Interviewer: What surface does the binder cover on this target, the tRNA-binding arm domain of a Thalassolituus valyl-tRNA synthetase?

Designer: A mostly helical face, where a hydrophobic patch with two phenylalanines lies among lysines and an arginine. All structures and outcomes here are computed, and nothing about binding comes from measurement.

Interviewer: The target sequence is: MVGTIDNAQTSLTEQMEQIETDIHRISNKLNNDGFMSKAPAAFVEKERDKLTALKKEQAKVKAQLNAADK

The starting design, a 94-residue minibinder, is: SMSIAEIMEELIEIKKKSPELRDLISAVKVVVEDALHTPKEQEEAIKFLKAFKKEVKKDDSENSKKLAKLLNELQELIEEMLEEHKEAEEEENN

Predicted starting complex, target first:
């Protein structure tokens, strides 16, 4: 990961794209009626925790992108 | 011998014939699609498939037996993906 710091704005953009992809993927599970109906409760809660953490990371990366873009 | 895509086609056919399995098959599909992204999701998918395979085996219907077989095949394919990743990591650590 250290090797991507030399191009910080491109690295942040790539991180944001990965975060958005992950949020979409997890949101698809949480919006799937079959998954919500049939998955064990612990599995559902783990997905919710992942989504919360990703949204927090998204806000952090977004703030970093805004600062770099000045 | 079956690919994940071929197994997904078979799941769709079972869903058409057995509406009571629709939600379970939908859940399996989204969990397996997630497993294609990282080893951590592969580990989670394996746990999910094992739990669902046990649930499905409680029913003796022909569609439930076919579903249990397909879930086992999915589990084996994902275990192979995860094992290949672990072998690559061990080689780098040596």
């Amino acid at each position: 990961m250290v090797g991507t710091i030399d191009n910080a704005q491109t690295s942040l953009t790539e991180q944001m794209e990965q975060i958005e992809t992950d949020i979409h993927r997890i949101s698809n599970k949480l919006n799937n009626d079959g998954f919500m109906s049939k998955a064990p409760a612990a599995f559902v809660e783990k997905e919710r925790d992942k989504l919360t953490a990703l949204k927090k990371e998204q806000a952090k990366v977004k703030a970093q992108l805004n600062a770099a873009d000045k | 011998s079956m690919s994940i895509a071929e197994i997904m086609e078979e799941l769709i056919e079972i869903k058409k014939k057995s509406p009571e399995l629709r939600d379970l098959i939908s859940a399996v599909k989204v969990v397996v699609e997630d497993a294609l992204h990282t080893p951590k999701e592969q580990e989670e998918a394996i746990k999910f498939l094992k739990a669902f395979k046990k649930e499905v085996k409680k029913d003796d219907s022909e569609n439930s037996k076919k579903l249990a077989k397909l879930l086992n095949e999915l589990q084996e394919l994902i275990e192979e993906m995860l094992e290949e990743h672990k072998e690559a990591e061990e080689e780098e650590n040596n």

How do they meet?

Designer: Through the binder's second and third helices. Its Ala27, Val30, Val31 and Phe48 gather around the target's Phe35, while its Asp34, Glu41 and Glu44 form salt bridges with the target's Arg25, Lys29, Lys46 and Lys50. Each trial mutates the best binder so far, the template, and is compared with it.

Interviewer: The first trial changes valine 31 to leucine and phenylalanine 48 to tyrosine. What happens?

Designer: It scores below the template. Both original residues touch the target's Phe35, and Phe48 also reaches its Ala39, Pro40 and Phe43. The variant has no reliable predicted placement. Extra bulk may crowd this patch, but either mutation could be responsible.

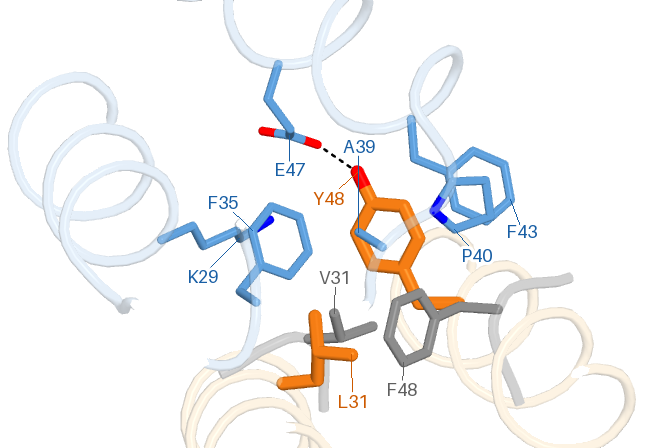
Binder positions 31 and 48 near the target's Phe35 and Phe43, with old side chains gray, new ones orange and target residues blue. In every panel, a dashed line is a polar contact in that particular model; the text follows the consensus of the predictions, so the two can differ.

Interviewer: What about lysine 29 to methionine with valine 30 to isoleucine?

Designer: That pair is superior by the score and becomes the template. Binder position 29, in the second helix, has no lasting target contact either way. Ile30 lies against the target's Lys29, Asn32 and Phe35, as valine does, and its extra carbon may fill the space better. The binder also trades a hydrogen bond to the target's Asn32 for one to Arg25. Neither mutation can take sole credit.

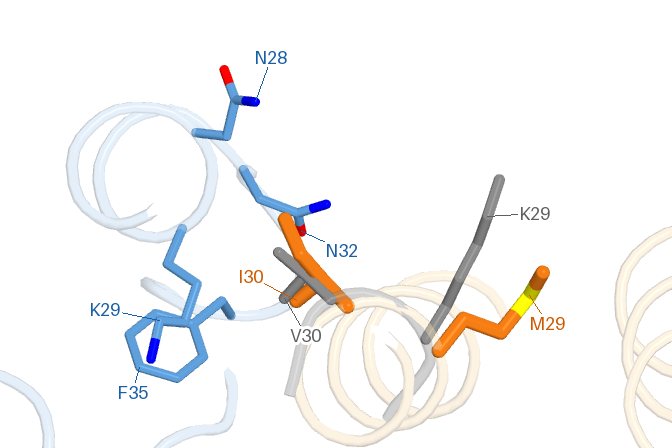
Lysine 29 to methionine and valine 30 to isoleucine, with the target's Lys29, Asn32 and Phe35.

Interviewer: And glutamate 91 to alanine?

Designer: The score is essentially unchanged, so the template stays. Neither side chain at this fourth-helix position engages the target.

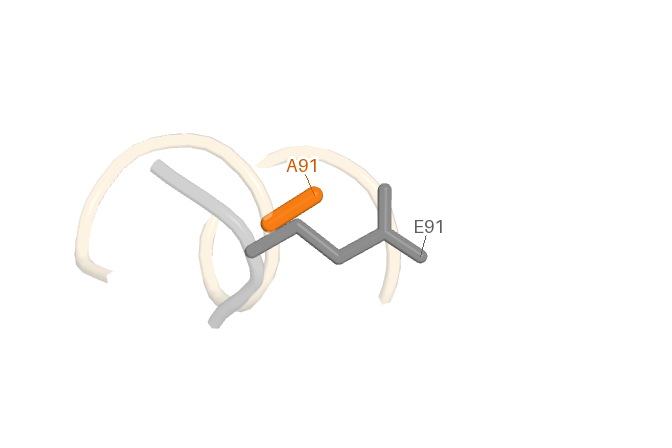
Glutamate 91 to alanine, with the old binder laid onto the new pose and no target residue close enough to draw.

Interviewer: How does leucine 24 to tyrosine fare?

Designer: It scores above the template and is carried forward. Both residues rest against the target's Lys38 from the second helix, and a flat ring may cover the lysine's hydrocarbon stem better. Next door, the binder's Asp23 gains a hydrogen bond to the target's Ser37, although its Thr38 loses one to Arg25.

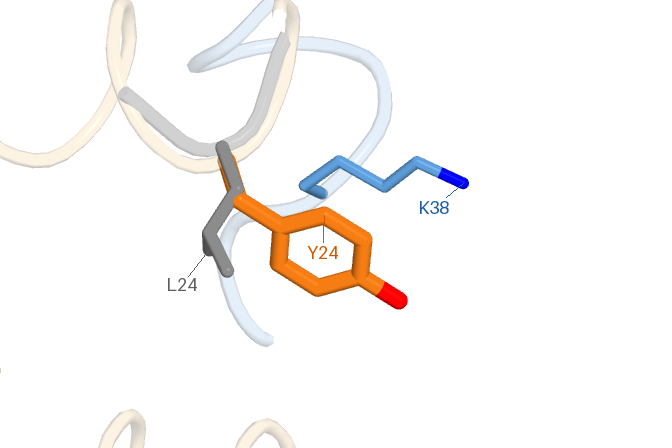
Leucine 24 to tyrosine beside the target's Lys38.

Interviewer: Next is histidine 37 to tyrosine.

Designer: It scores level with the template and is not kept. Either ring leans on the target's Arg25, so the larger one apparently adds little.

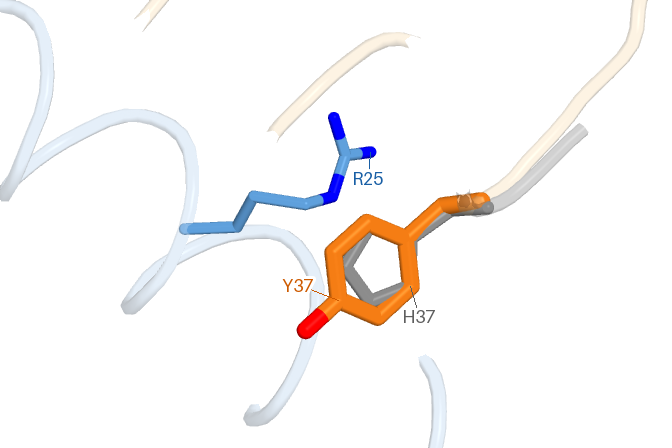
Histidine 37 to tyrosine beside the target's Arg25.

Interviewer: What does aspartate 34 to leucine do?

Designer: It scores far below the template. Asp34, in the second helix, forms salt bridges with the target's Arg25 and Lys29. Leucine still touches both but cannot pair with their charges, and the binder's Glu41 also loses its bridge to the target's Lys50. I infer that negative charge matters here, despite the target's Glu47 nearby.

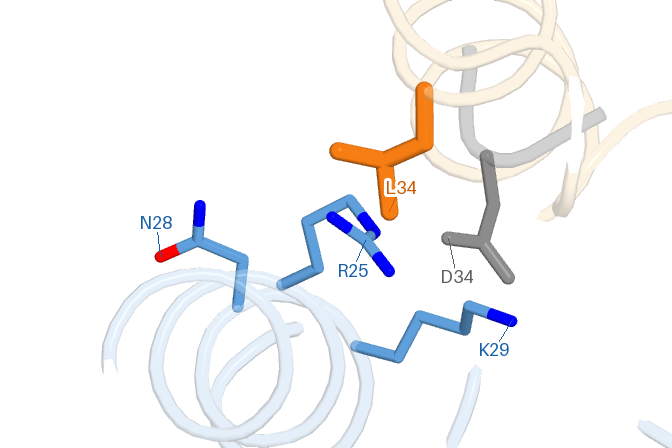
Aspartate 34 to leucine, with the target's Arg25 and Lys29.

Interviewer: Now tyrosine 24 to leucine, together with histidine 37 to tyrosine.

Designer: This variant is inferior by the score. Leu24 still meets the target's Lys38, but Tyr37 no longer holds against its Arg25, and the hydrogen bond to its Ser37 disappears. Since Tyr37 alone is neutral, losing the ring at 24 is the likelier cause.

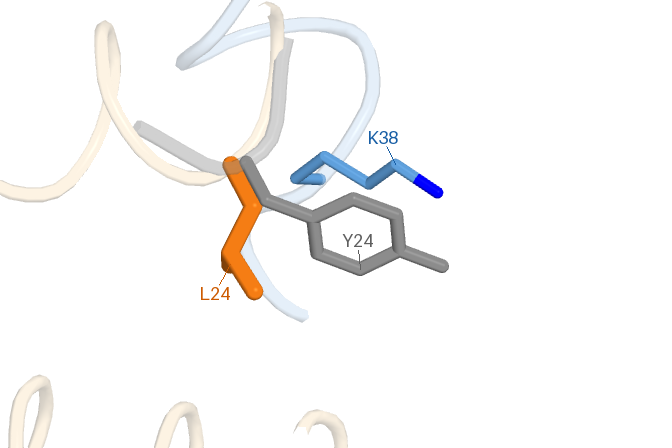
Tyrosine 24 to leucine next to the target's Lys38.

Interviewer: And aspartate 23 to leucine with glutamate 41 to glycine?

Designer: The pair is inferior by the score, and by a wide margin. In the template, Asp23 touches the target's Gly34 and Lys38 and hydrogen-bonds to Ser37, while Glu41, in the third helix, pairs with the target's Lys50. The prediction cannot place the variant with confidence. Glycine removes a charge and may loosen the helix, but the two effects cannot be separated.

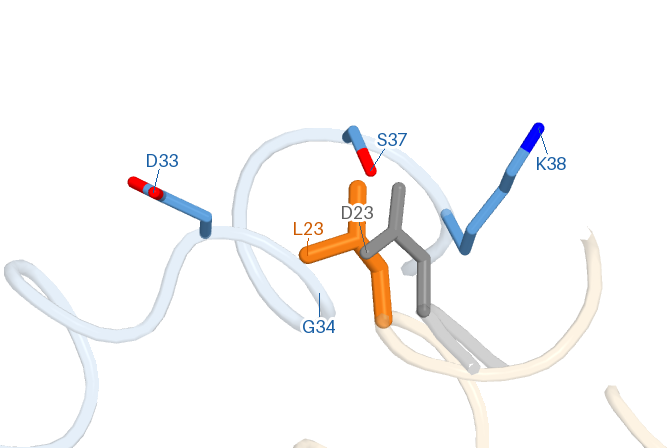
Aspartate 23 to leucine near the target's Gly34, Ser37 and Lys38, with the variant laid onto the earlier pose.

Interviewer: What comes of isoleucine 30 to tyrosine and lysine 47 to tyrosine?

Designer: Together they score far below the template. Ile30 nestles among the target's Lys29, Asn32 and Phe35, and the binder's Lys47 lies along the target's Phe43. With both tyrosines, no dependable arrangement emerges. One ring or both may be too large.

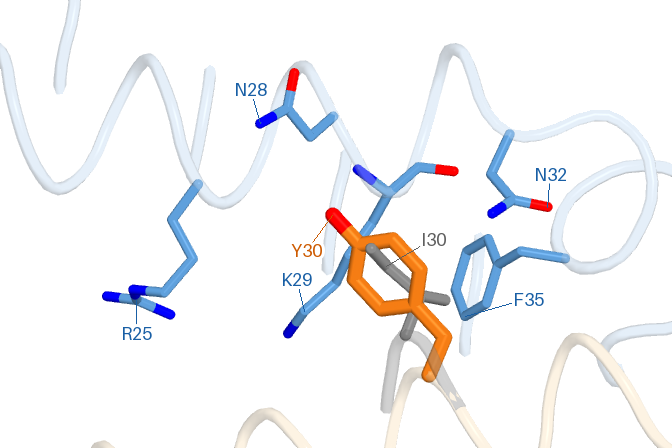
Isoleucine 30 to tyrosine, with the target's Lys29, Asn32 and Phe35.

Interviewer: How about histidine 37 to tyrosine with phenylalanine 48 to glutamine?

Designer: They roughly tie with the template, which stays. Gln48 retains the target's Phe43 but gives up Phe35, Ala39 and Pro40, and Tyr37 drifts from its Arg25. The binder's Thr38 hydrogen-bonds to that arginine and its Glu44 reaches Phe43, perhaps compensating. The ring at 48 looks dispensable despite its broad reach.

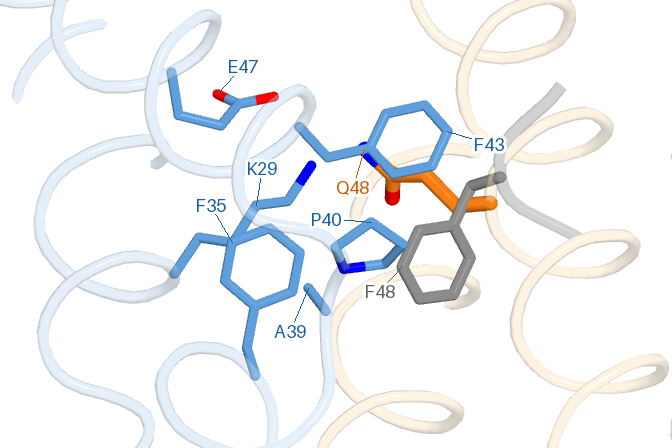
Phenylalanine 48 to glutamine, with the target's Phe35, Ala39, Pro40 and Phe43.

Interviewer: Next come glutamate 41 to lysine and glutamate 44 to glycine.

Designer: The result scores well below the template, a large drop. These third-helix glutamates pair with the target's Lys50 and Lys46, respectively, and the variant finds no trustworthy position. Removing both acids while facing a lysine toward other lysines plausibly turns attraction into repulsion.

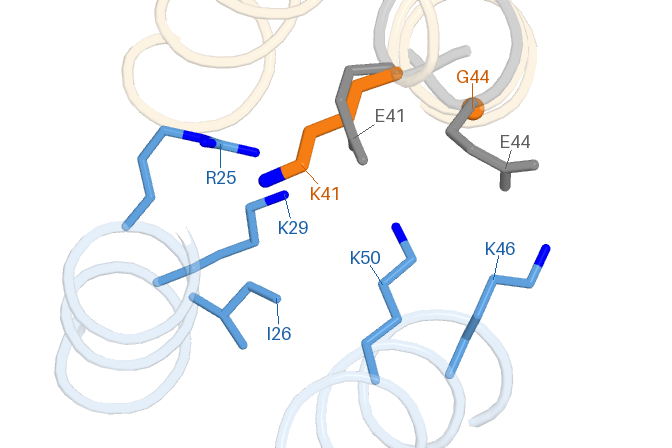
Glutamate 41 to lysine and glutamate 44 to glycine near the target's Lys46 and Lys50, with the variant laid onto the earlier pose.

Interviewer: And glutamate 44 to aspartate with phenylalanine 48 to leucine?

Designer: That combination is superior by the score, and both mutations enter the template. Asp44 keeps the salt bridge to the target's Lys46 and adds contact with Phe43. Leu48 touches the target's Ala39 and Phe43 but leaves Phe35 and Pro40. The second helix also gains contact with the target's Gly34 and Asn28, while the Ser37 hydrogen bond goes. Smaller side chains may let the binder settle more snugly, though the credit belongs to the pair.

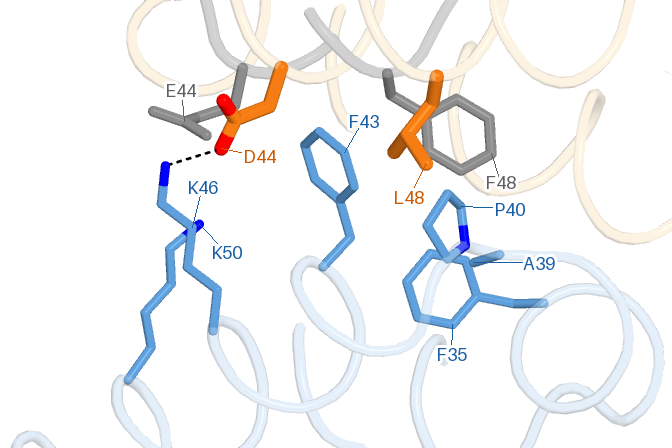
Glutamate 44 to aspartate and phenylalanine 48 to leucine, with the target's Ala39, Phe43 and Lys46.

Interviewer: What about tyrosine 24 to glutamine with glutamate 41 to tyrosine?

Designer: It scores below the template. Gln24 stays against the target's Lys38. In this template Glu41 bridges to the target's Arg25, Lys29 and Lys50, whereas tyrosine only grazes Asp22, Ile26 and Lys50. Losing those bridges is a plausible cause, though the missing ring at 24 may contribute.

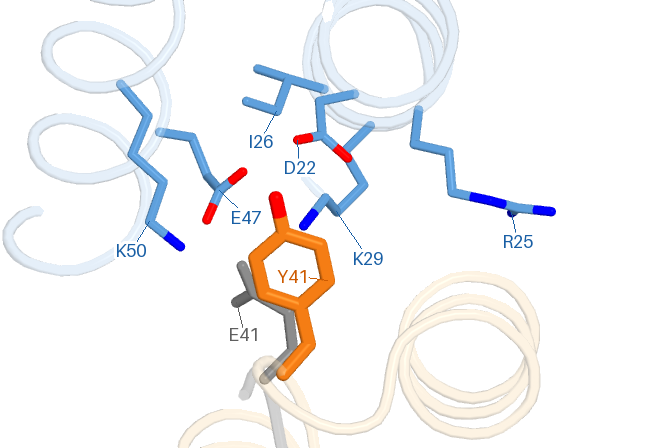
Glutamate 41 to tyrosine, with the target's Arg25, Lys29 and Lys50.

Interviewer: And aspartate 23 to glycine alone?

Designer: The score hardly moves, and the template stands. Glycine merely brushes the target's Gly34 and Lys38, where aspartate sits firmly, so that side chain seems to contribute little. This points toward Gly41 in the earlier paired drop, without clearing Leu23.

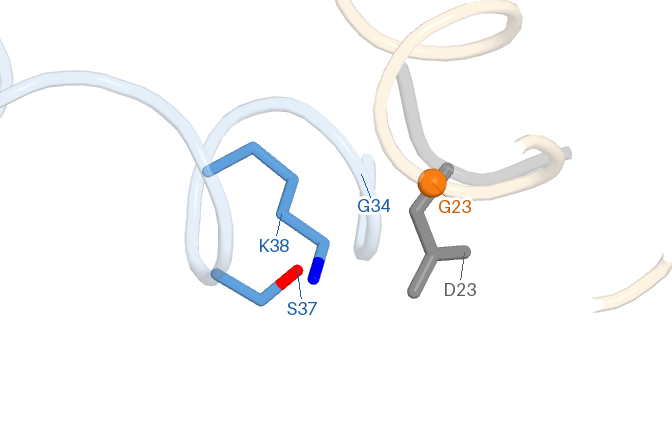
Aspartate 23 to glycine near the target's Gly34 and Lys38.

Interviewer: How do isoleucine 7 to alanine and glutamate 76 to proline fare?

Designer: They score about even with the template and are left out. These positions, in the first and fourth helices, stay clear of the target before and after. Proline usually disrupts helices, so the tie is no assurance about folding.

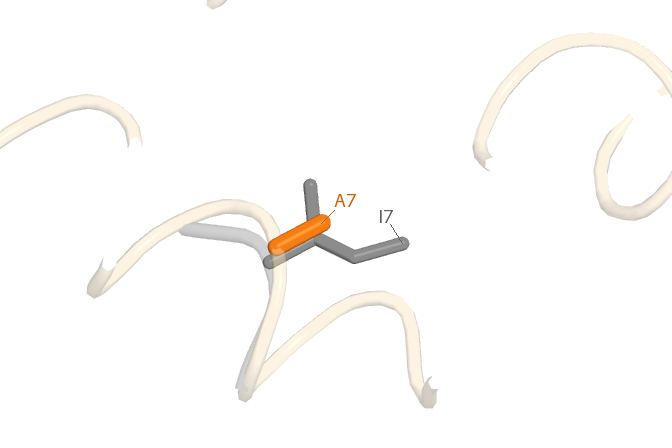
Isoleucine 7 to alanine, with no target residue close enough to draw.

Interviewer: Next, threonine 38 to asparagine and leucine 77 to asparagine.

Designer: The score is much the same, and neither is kept. In the binder's loop, Asn38 touches the target's Arg25 as threonine does, so either small polar residue seems to serve. Position 77, in the fourth helix, has no regular target partner either way.

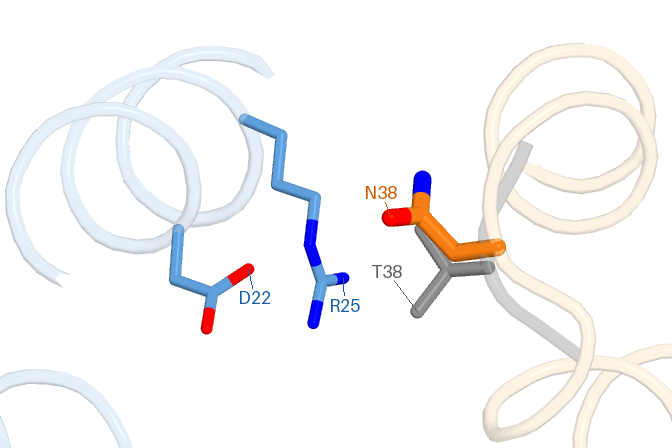
Threonine 38 to asparagine, with the target's Asp22 and Arg25.

Interviewer: What happens with alanine 27 to serine and aspartate 44 to phenylalanine?

Designer: The variant is inferior by the score. Ser27 keeps alanine's contacts with the target's Gly34 and Phe35. Phe44 reaches the target's Phe35, Phe43 and Glu47 but gives up the Lys46 salt bridge. The added packing may not repay that loss, or serine's hydroxyl may suit the hydrophobic patch poorly.

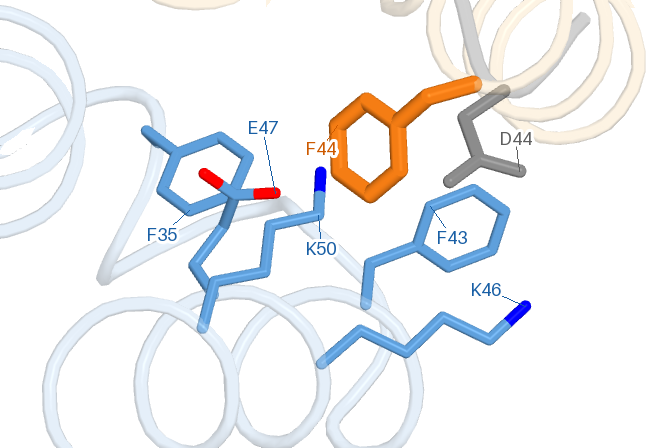
Aspartate 44 to phenylalanine, with the target's Phe35, Phe43, Lys46 and Glu47.

Interviewer: And tyrosine 24 to leucine with glutamate 55 to glutamine?

Designer: This one scores on a par with the template, which is retained. Leu24 still touches the target's Lys38, and Gln55, in the third helix, hydrogen-bonds to that lysine's backbone, where glutamate has no stable contact. The new bond may offset the lost ring, or the ring may matter less in this template.

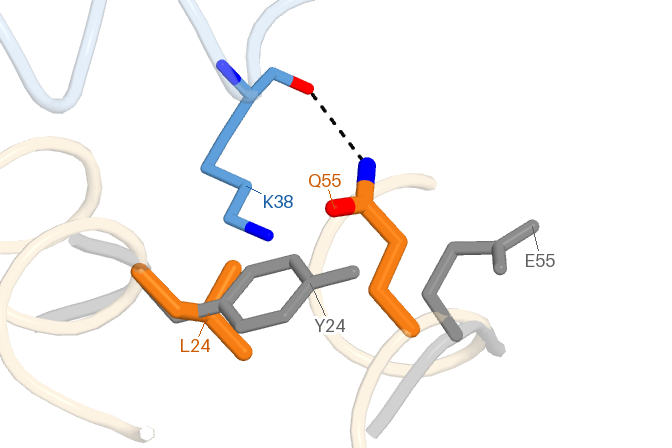
Tyrosine 24 to leucine and glutamate 55 to glutamine, with the target's Lys38.

Interviewer: What about isoleucine 30 to leucine with lysine 40 to glutamine?

Designer: It scores below the template. Leu30 keeps the target's Lys29 and Asn32 but loses Asn28. Gln40 removes a positive charge near the target's Arg25, which should help, so I suspect leucine's different branching fits less well. The contacts do not settle it.

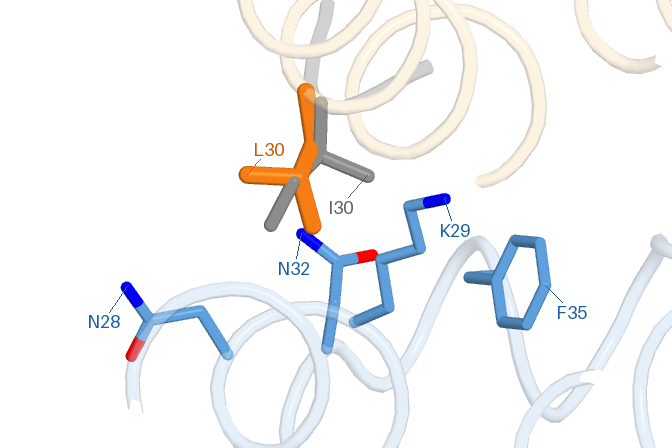
Isoleucine 30 to leucine, with the target's Asn28, Lys29 and Asn32.

Interviewer: Which design is best overall?

Designer: The one carrying leucine 24 to tyrosine, lysine 29 to methionine, valine 30 to isoleucine, glutamate 44 to aspartate and phenylalanine 48 to leucine. It scores far above the start, with a confidently predicted interface.

Its sequence is: SMSIAEIMEELIEIKKKSPELRDYISAVMIVVEDALHTPKEQEDAIKLLKAFKKEVKKDDSENSKKLAKLLNELQELIEEMLEEHKEAEEEENN

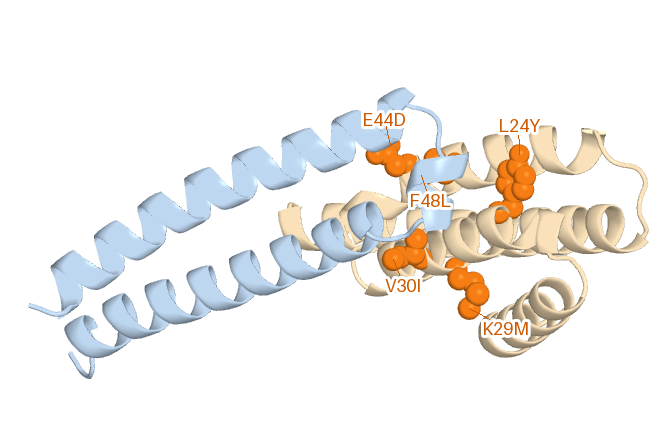
The final complex, with the target pale blue, the binder pale orange and side chains that differ from the start as orange spheres.

Interviewer: So what does this target want from a binder?

Designer: The predictions favor acids facing its positive charges: binder Asp34 against the target's Arg25 and Lys29, Glu41 against those two and Lys50, and Asp44 against Lys46. The evidence is clearest for Asp34, the only one mutated alone.

They also favor compact hydrophobic residues: binder Ala27 and Val31 on the target's Phe35, Ile30 by its Asn28, Lys29 and Asn32, and Leu48 on its Ala39 and Phe43, although glutamine is tolerated at 48. Tyrosine at binder position 24 suits the target's Lys38, while positions 23, 37 and 38 allow some variation.

They argue against removing or reversing the acids at 34, 41 and 44 and, less firmly because those mutations come in pairs, against adding bulk around the target's two phenylalanines.